# Designing a minibinder for a bacterial response regulator

The target is a bacterial two-component system response regulator.

Target sequence: MDRERGSVLLVEDDPNDVALTQRAFERAGLANPLQIVNDGEQAIAYLAGEGPYTDRRRHPLPILVLLDLKLPRRSGFDVLGWVRGVPEVRRLPVVVLTSSAQSPDINRAYDAGANSYLVKPVAFEHLLALVRTLGLYWITTNEGPTLSVRA

Starting binder: SRERKRRMVEFFSRFMREELADIDPNVETYVGEVKKRADGLTIPELLMAIIGGLLSAARGSSEALEKAQEELAEIAAL

Computed backbone of the complex, before any changes:
């Protein structure tokens, strides 16, 4: 029985963090597909539907972006600024998930339009709690904001 | 609604300052960013910002986090 579930885009260059996040989604029981890109350029291409991401059946627009700030080529700040400047995706929920706990990074991320700022936990059990909370409030059937992505 | 958002922000500010300020030096940064933006956010967007601050400041799973989520769920359901 196929059910349409909104996908989550994880923008993360560290394969260990990708693997941990994937395992946390599985352990939390979230059915939402996790789409993964590994740098800021790929994130922008994915969200723009360009390059390898033109087929929206294979690469649907996500209902949520989990965005690391520390990315090669184009930073997470660049990705966030791009998202907020493009009408088709500017309302897309973007949650920063990053190792930085520095207040200037927090301020800058919110100034650039982040919806939330999460500091990566050290312990897996804390990552699992974080992912469960994402599921409760941002991902599942709670009436979240309607995305302007049909264009 | 505006009343629901006001109650959410008041709760968040109080909880962060009373329960988590000893743990996380960025409490005032999170509170400030949420307060500055609340009027322009929908309820789900505001909840996203609030939960992010709580999760980060609490530095993991705790009884305080569960209490905060429970109280926020009650306010948001209004």
């Amino acid at each position: 029985m196929d059910r349409e579930r909104g996908s989550v885009l994880l923008v993360e260059d560290d394969p260990n963090d990708v693997a941990l996040t994937q395992r946390a989604f599985e352990r939390a029981g979230l059915a939402n597909p996790l789409q993964i890109v590994n740098d800021g350029e790929q994130a922008i291409a994915y969200l723009a539907g360009e390059g390898p991401y033109t087929d929206r059946r294979r690469h649907p627009l996500p209902i949520l972006v989990l965005l690391d700030l520390k990315l090669p080529r184009r930073s997470g700040f660049d990705v966030l600024g791009w998202v907020r400047g493009v009408p088709e995706v500017r309302r897309l929920p973007v949650v920063v998930l990053t190792s930085s706990a520095q207040s200037p990074d927090i301020n800058r991320a919110y100034d650039a339009g982040a919806n939330s700022y999460l500091v990566k936990p050290v312990a897996f059990e804390h990552l699992l709690a974080l992912v469960r909370t994402l599921g409760l409030y941002w991902i599942t059937t709670n009436e979240g904001p309607t995305l302007s992505v049909r264009a | 609604s505006r009343e629901r958002k006001r109650r959410m922000v008041e709760f968040f500010s109080r909880f962060m300052r009373e329960e988590l300020a000893d743990i996380d030096p960025n409490v005032e940064t999170y509170v400030g960013e949420v307060k500055k933006r609340a009027d322009g956010l929908t309820i789900p967007e505001l909840l996203m910002a609030i939960i992010g601050g709580l999760l980060s400041a609490a530095r993991g799973s705790s009884e305080a986090l569960e209490k905060a989520q429970e109280e926020l769920a009650e306010i948001a359901a209004l």

Nothing here has been tested at the bench: all structures and all effects on binding are computed predictions.

## Contacts along the binder's second and third helices

Is predicted binding diminished by N to D at position 26 together with E to W at position 33? In the starting binder, our first reference, N26 hydrogen-bonds to the backbone of target A101 and rests on I106. Binder E33 hydrogen-bonds to target N107 and lies against Y110, near the like-charged D111.

Yes, greatly. The binder shifts, D26 only grazes the target, and W33 keeps just the Y110 contact. Losing both hydrogen bonds may be the cause.

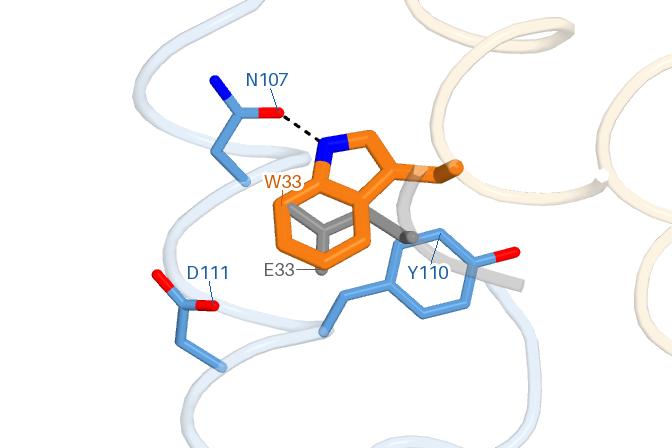
E to W at position 33 beside target N107, Y110 and D111, with the old side chain gray, the new one orange and target residues blue. These views use one predicted model apiece and draw its polar contacts as dashes; the text goes by what most predictions agree on, which may be fewer bonds.

Do N to R at position 26, I to R at position 51 and S to G at position 56 improve on the reference? Besides N26, this step replaces I51, which packs against target Y137 and W138, and S56, which hydrogen-bonds to the backbone of target Y117 and V119.

No, predicted binding is far worse, and no reliable placement emerges. Adding charge at a greasy contact and removing a bonding hydroxyl could both hurt.

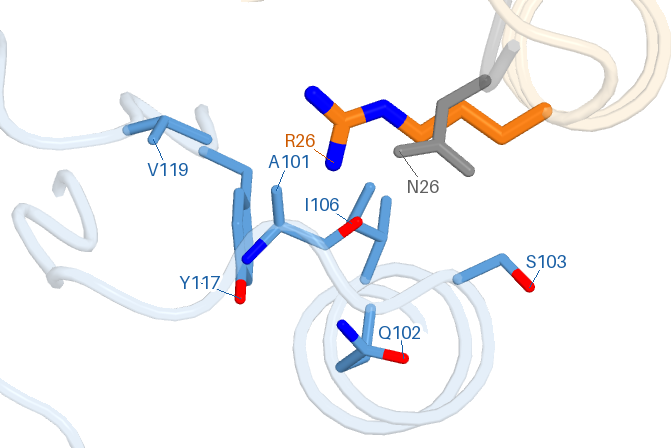
N to R at position 26, laid onto the earlier pose, near target A101, S103 and I106.

Are A to D at position 49 and L to F at position 55 positive, negative or null for affinity? A49 makes a backbone-to-backbone hydrogen bond with target N115, and L55 sits against target L118, L130 and T133.

Strongly negative, by prediction. The model cannot place this binder with confidence. Both side chains grow and one gains a charge, perhaps more than these sites can accommodate.

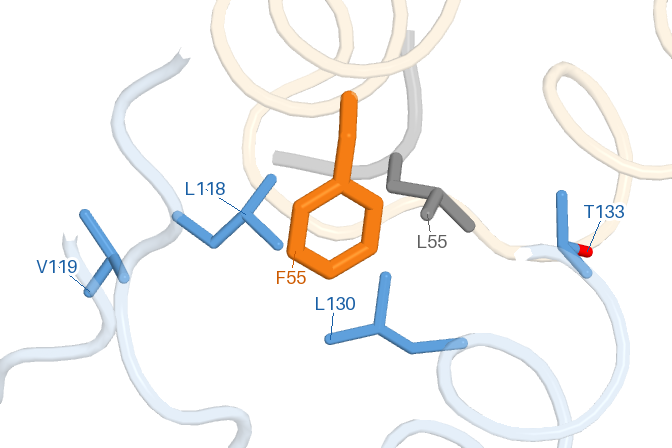
L to F at position 55, with target L118, V119, L130 and T133.

Does modelled binding weaken with A to F at position 49 and G to A at position 60? A49 has its backbone bond to target N115, while G60 only brushes target H126.

Yes, severely. F49 leans on target Y110 and A60 has no steady partner. The binder moves, pulling its N26 and T29 off target I106. Both substitutions at 49 accompany large losses, suggesting limited room, though neither is tested alone.

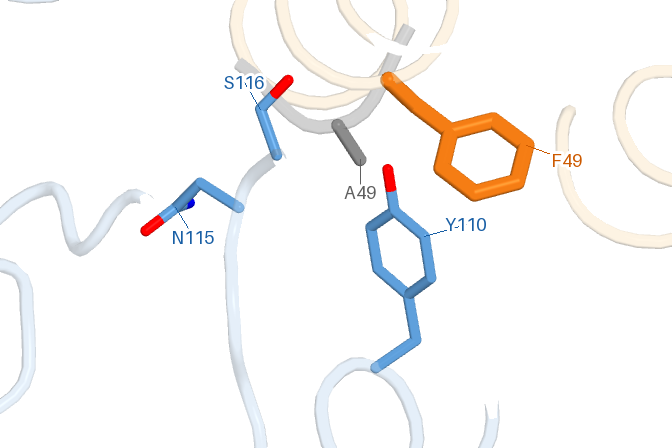
A to F at position 49, near target Y110, N115 and S116.

Is the design improved by E to Q at position 33, I to L at position 51 and E to R at position 74? E33 meets target N107 and Y110 close to D111, I51 touches target Y137 and W138, and E74 has no lasting contact.

Yes, predicted binding improves, and this becomes the reference. Q33 keeps both contacts, L51 packs against target L130 and T133, and R74 stays clear, while binder R37 loses its salt bridge to D111. Removing a negative charge near D111 plausibly helps, but no mutation can be credited individually.

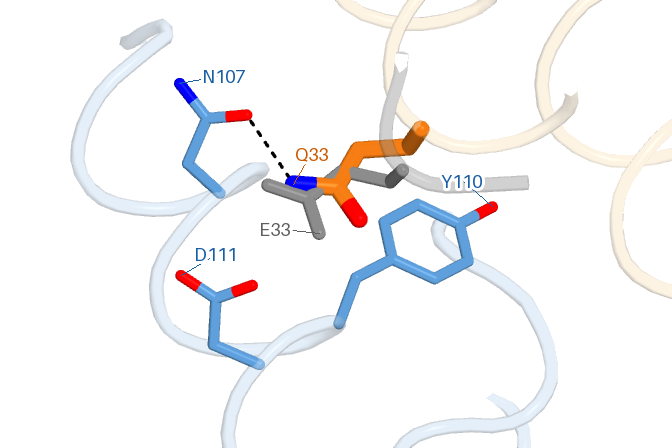
E to Q at position 33, beside target N107, Y110 and D111.

How do Q to E at position 33, E to P at position 45 and L to V at position 55 rate for affinity? Q33 engages target N107 and Y110, E45 skims N115, and L55 touches L118 and L130.

Negative, the prediction says. E33 brings its charge back beside D111, P45 still only skims N115, and the shorter V55 loses L130. Repulsion, thinner packing or proline in a helix could each contribute.

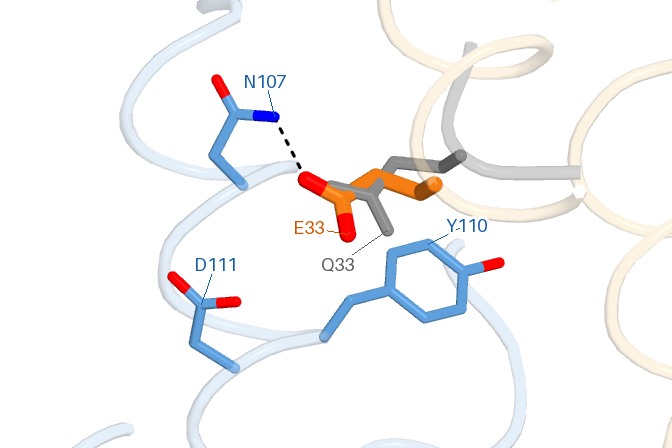
Q to E at position 33, with target N107, Y110 and D111.

## The third helix and its neighbors

Is predicted binding reduced by E to R at position 45 alone? E45 makes only glancing contact with target N115.

No, it is about the same, and the reference stays. R45 hydrogen-bonds to the backbone of target R91 and rests on P93. This position seems peripheral enough to accept either charge, and extra contacts bring no clear gain.

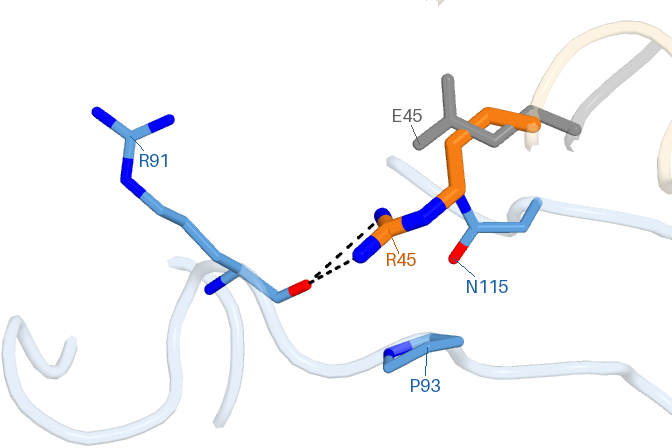
E to R at position 45, near target R91, P93 and N115.

Is L to H at position 51 an improvement? L51 lies against target L130 and T133.

No, it is a large predicted setback. H51 meets target Y137 instead, the binder shifts, and its M48 and A49 lose their contacts with target N115. A polar ring probably suits this largely hydrophobic surface poorly.

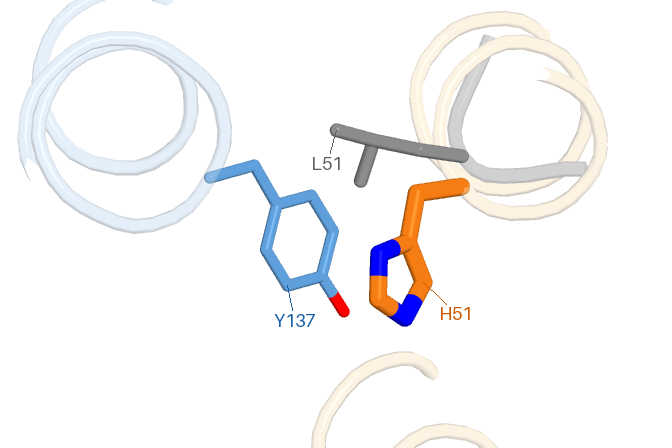
L to H at position 51 beside target Y137, with the old binder laid onto the new pose.

Is L to I at position 51 positive, negative or null? The same L51 contacts with target L130 and T133 are at stake.

Positive for predicted affinity, so the starting isoleucine returns in the new reference. I51 packs against target L130 and L134, while binder L47 gains L134 and L55 gains L127. Since the two residues are isomers, shape is the likely difference.

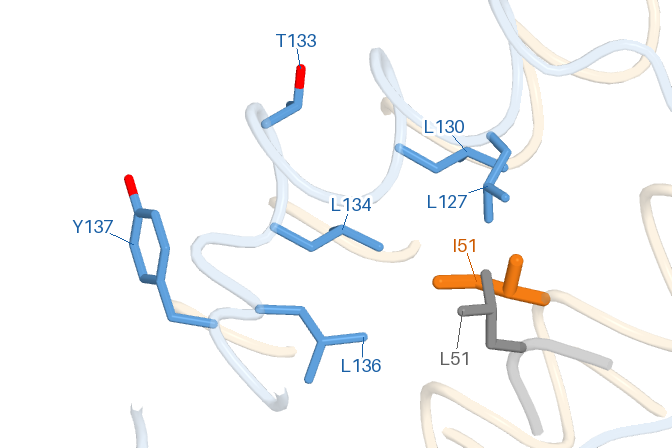
L to I at position 51, among target L130, T133, L134 and Y137.

Does G to A at position 52 diminish modelled binding? G52 lies lightly against the target strand at S116, Y117 and L118.

Yes, drastically. A52 presses on S116 and L118, the binder shifts, and its Y30 loses target Y110. Even a methyl group appears too much where the helix approaches this strand.

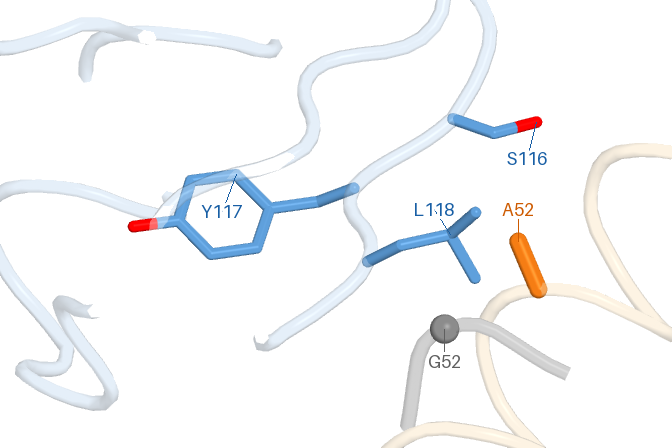
G to A at position 52, facing target S116, Y117 and L118.

## Across the target's helices and strand

Do T to S at position 29 and A to V at position 73 improve the design? T29 packs against target S103 and I106, and A73 grazes target T133 and L134.

No, predicted binding is worse. S29 hydrogen-bonds to S103 and N107 but loses I106, V73 makes no steady contact, and binder Q69 loses its bond to T133. The new hydrogen bonds may not repay these losses.

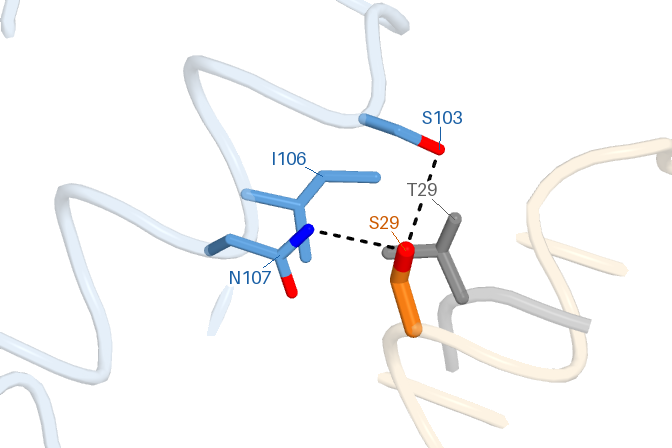
T to S at position 29, near target S103, I106 and N107.

How do E to M at position 45, I to R at position 51 and L to I at position 65 rate? E45 brushes target N115, I51 packs against L130 and L134, and L65 rests on H126.

Strongly negative for computed affinity. The binder shifts, M45 and R51 make only faint contact, and I65 leaves H126. Arginine at the hydrophobic site of position 51 is a likely culprit, though the other mutations may contribute.

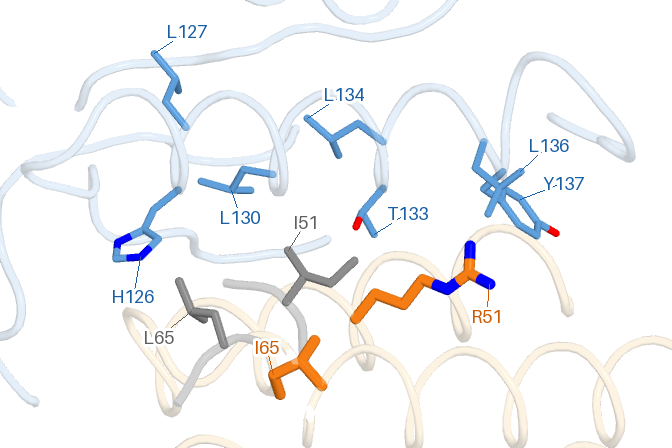
I to R at position 51 and L to I at position 65, with target H126, L130, L134 and Y137.

Is predicted binding diminished by K to R at position 36, M to H at position 48 and G to E at position 52? K36 forms a salt bridge with target D111. M48 touches target N115 and W138 and bonds through its backbone to S116, beside the strand contact of G52.

Yes, greatly, and no trustworthy pose is found. Since alanine alone is costly at 52, the larger, charged glutamate could be enough to explain this.

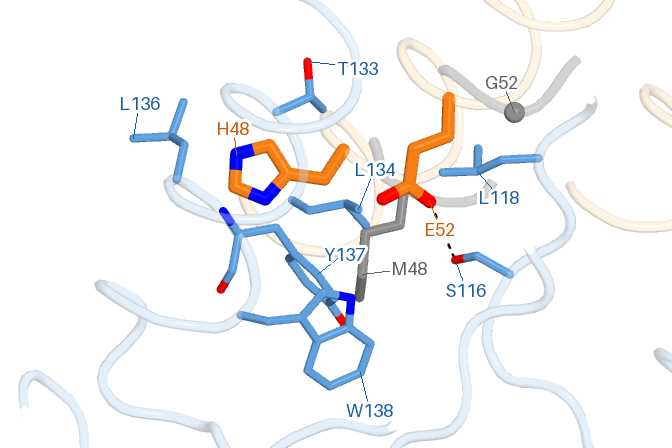
M to H at position 48 and G to E at position 52, near target S116, L118 and W138.

Are Y to I at position 30 and I to W at position 51 an improvement? Y30 covers target I106 and Y110, and I51 meets L130 and L134.

No, the prediction is far worse. I30 keeps only I106, while W51 packs against and hydrogen-bonds to target T133 in a shifted pose. Tryptophan may be too bulky here, and the lost aromatic contact at 30 could add to the cost.

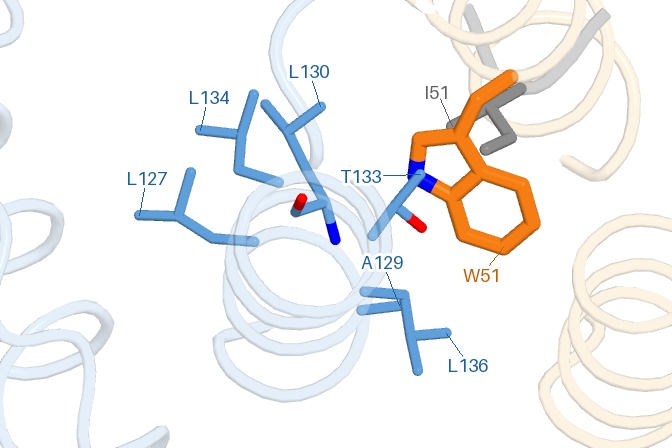
I to W at position 51, among target L130, T133 and L134.

Are P to S at position 44 and L to I at position 47 positive, negative or null? P44 touches target L136, and L47 touches L134.

Negative, according to the model. S44 just reaches target E143, I47 moves to Y137, and in the shifted pose binder A49 loses its bond to N115. These mutations may alter how the third helix seats.

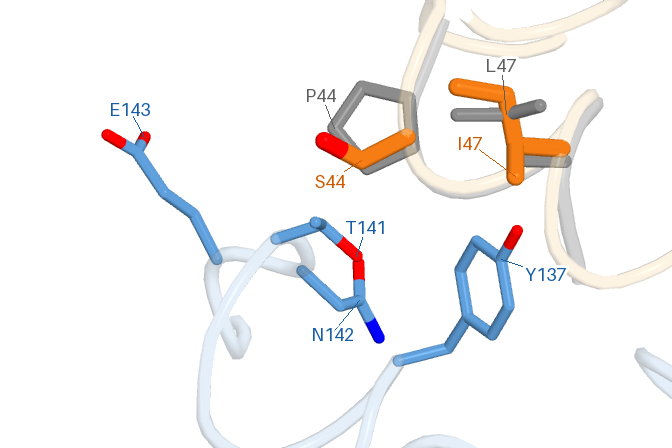
P to S at position 44 and L to I at position 47 near target Y137 and E143, with the old binder laid onto the new pose.

## Around the edges of the interface

Does predicted binding suffer with F to A at position 11 and G to S at position 40? Neither old residue, in the first and second helices respectively, contacts the target steadily.

No, it is greatly enhanced, and this becomes the reference. Neither new residue contacts the target either, yet the pose shifts: binder Y30 gains target Y117, and L47 and I51 move onto Y137. Direct contacts do not explain the gain. A change in the binder's own helix packing is one possibility.

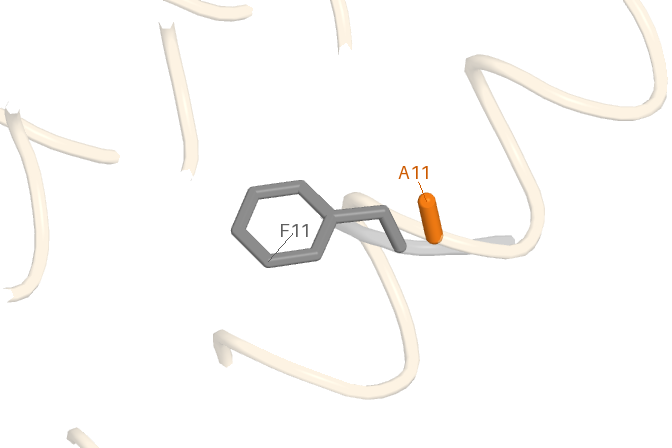
F to A at position 11, with the old binder laid onto the new pose and no target residue close enough to draw.

Do Y to L at position 30 and R to K at position 37 improve on this reference? Y30 spans target I106, Y110 and Y117. R37 packs against Y110, hydrogen-bonds to its backbone and forms a salt bridge with D111.

No, they are a predicted step backward. L30 retains only I106, and K37 keeps Y110 but loses the salt bridge. Both smaller side chains seem to cover less of this patch.

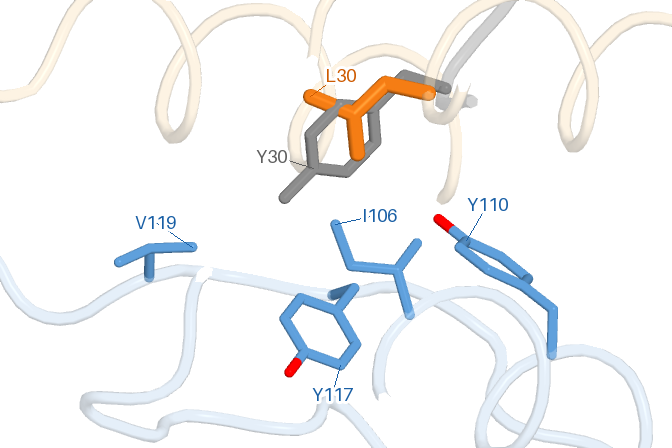
Y to L at position 30, with target I106, Y110 and Y117.

How do P to L at position 44, L to A at position 55 and S to V at position 62 rate? P44 now grazes target W138, L55 packs against L130 and T133, and S62 hydrogen-bonds to H126.

Negative for predicted affinity. L44 only brushes target Y137, A55 scarcely reaches L118 and L130, and V62 touches H126 without the bond. Lost packing and the missing hydroxyl are both plausible causes.

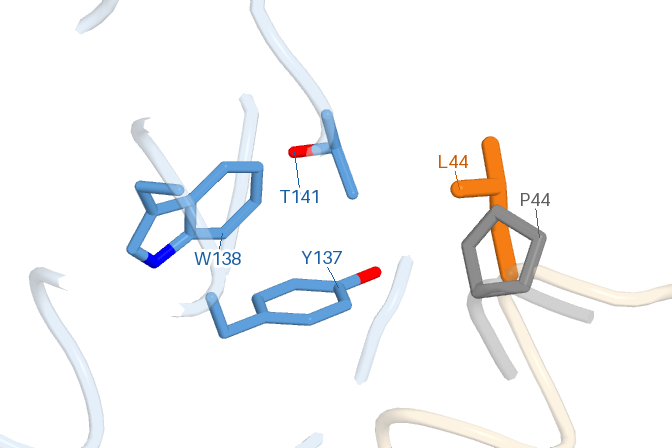
P to L at position 44, near target Y137, W138 and T141.

Is modelled binding diminished by Q to M at position 33? Q33 hydrogen-bonds to target N107 and rests on Y110.

No, it is about level, and the reference stays. M33 packs against both residues without the hydrogen bond, suggesting that a flexible, neutral side chain is enough here.

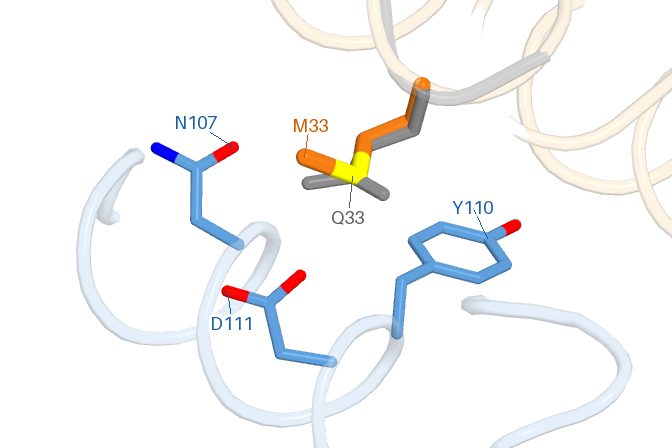
Q to M at position 33, beside target N107, Y110 and D111.

## What the target wants

The best design, predicted to bind far better than the start and with a confidently modelled interface, is: SRERKRRMVEAFSRFMREELADIDPNVETYVGQVKKRADSLTIPELLMAIIGGLLSAARGSSEALEKAQEELARIAAL

It carries F to A at position 11, E to Q at position 33, G to S at position 40 and E to R at position 74.

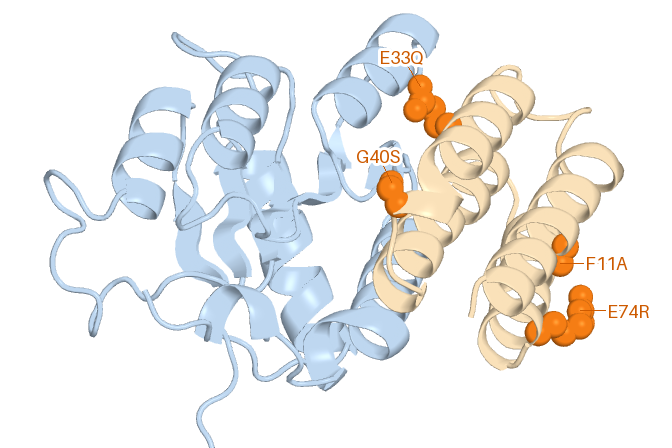
The final complex, with the target pale blue, the binder pale orange and side chains that differ from the start as orange spheres.

The predictions favor a close-fitting third helix. Binder G52 leaves room for the target strand, while A49 and S56 hydrogen-bond to its backbone at N115, Y117 and V119. Medium-sized hydrophobic residues, L47, M48, I51 and L55, cover target L130, T133, L134, Y137 and W138. Single mutations support glycine at 52 and isoleucine at 51 most directly.

Around target I106, Y110 and D111, the favored pattern is T29, an aromatic Y30, neutral Q or M at 33, and positive K36 and R37. Binder N26, S62 and Q69 add hydrogen bonds to target A101, H126 and T133. Most of these preferences are less certain, since they come from combined mutations. A11 and S40 are worth keeping as a pair, although neither touches the target.

The predictions argue against any side chain at 52 and against polar or bulky residues at 51. More tentatively, they disfavor enlarging 49, resizing 55, trading the ring at 30 for an aliphatic group, and placing negative charge beside target D111.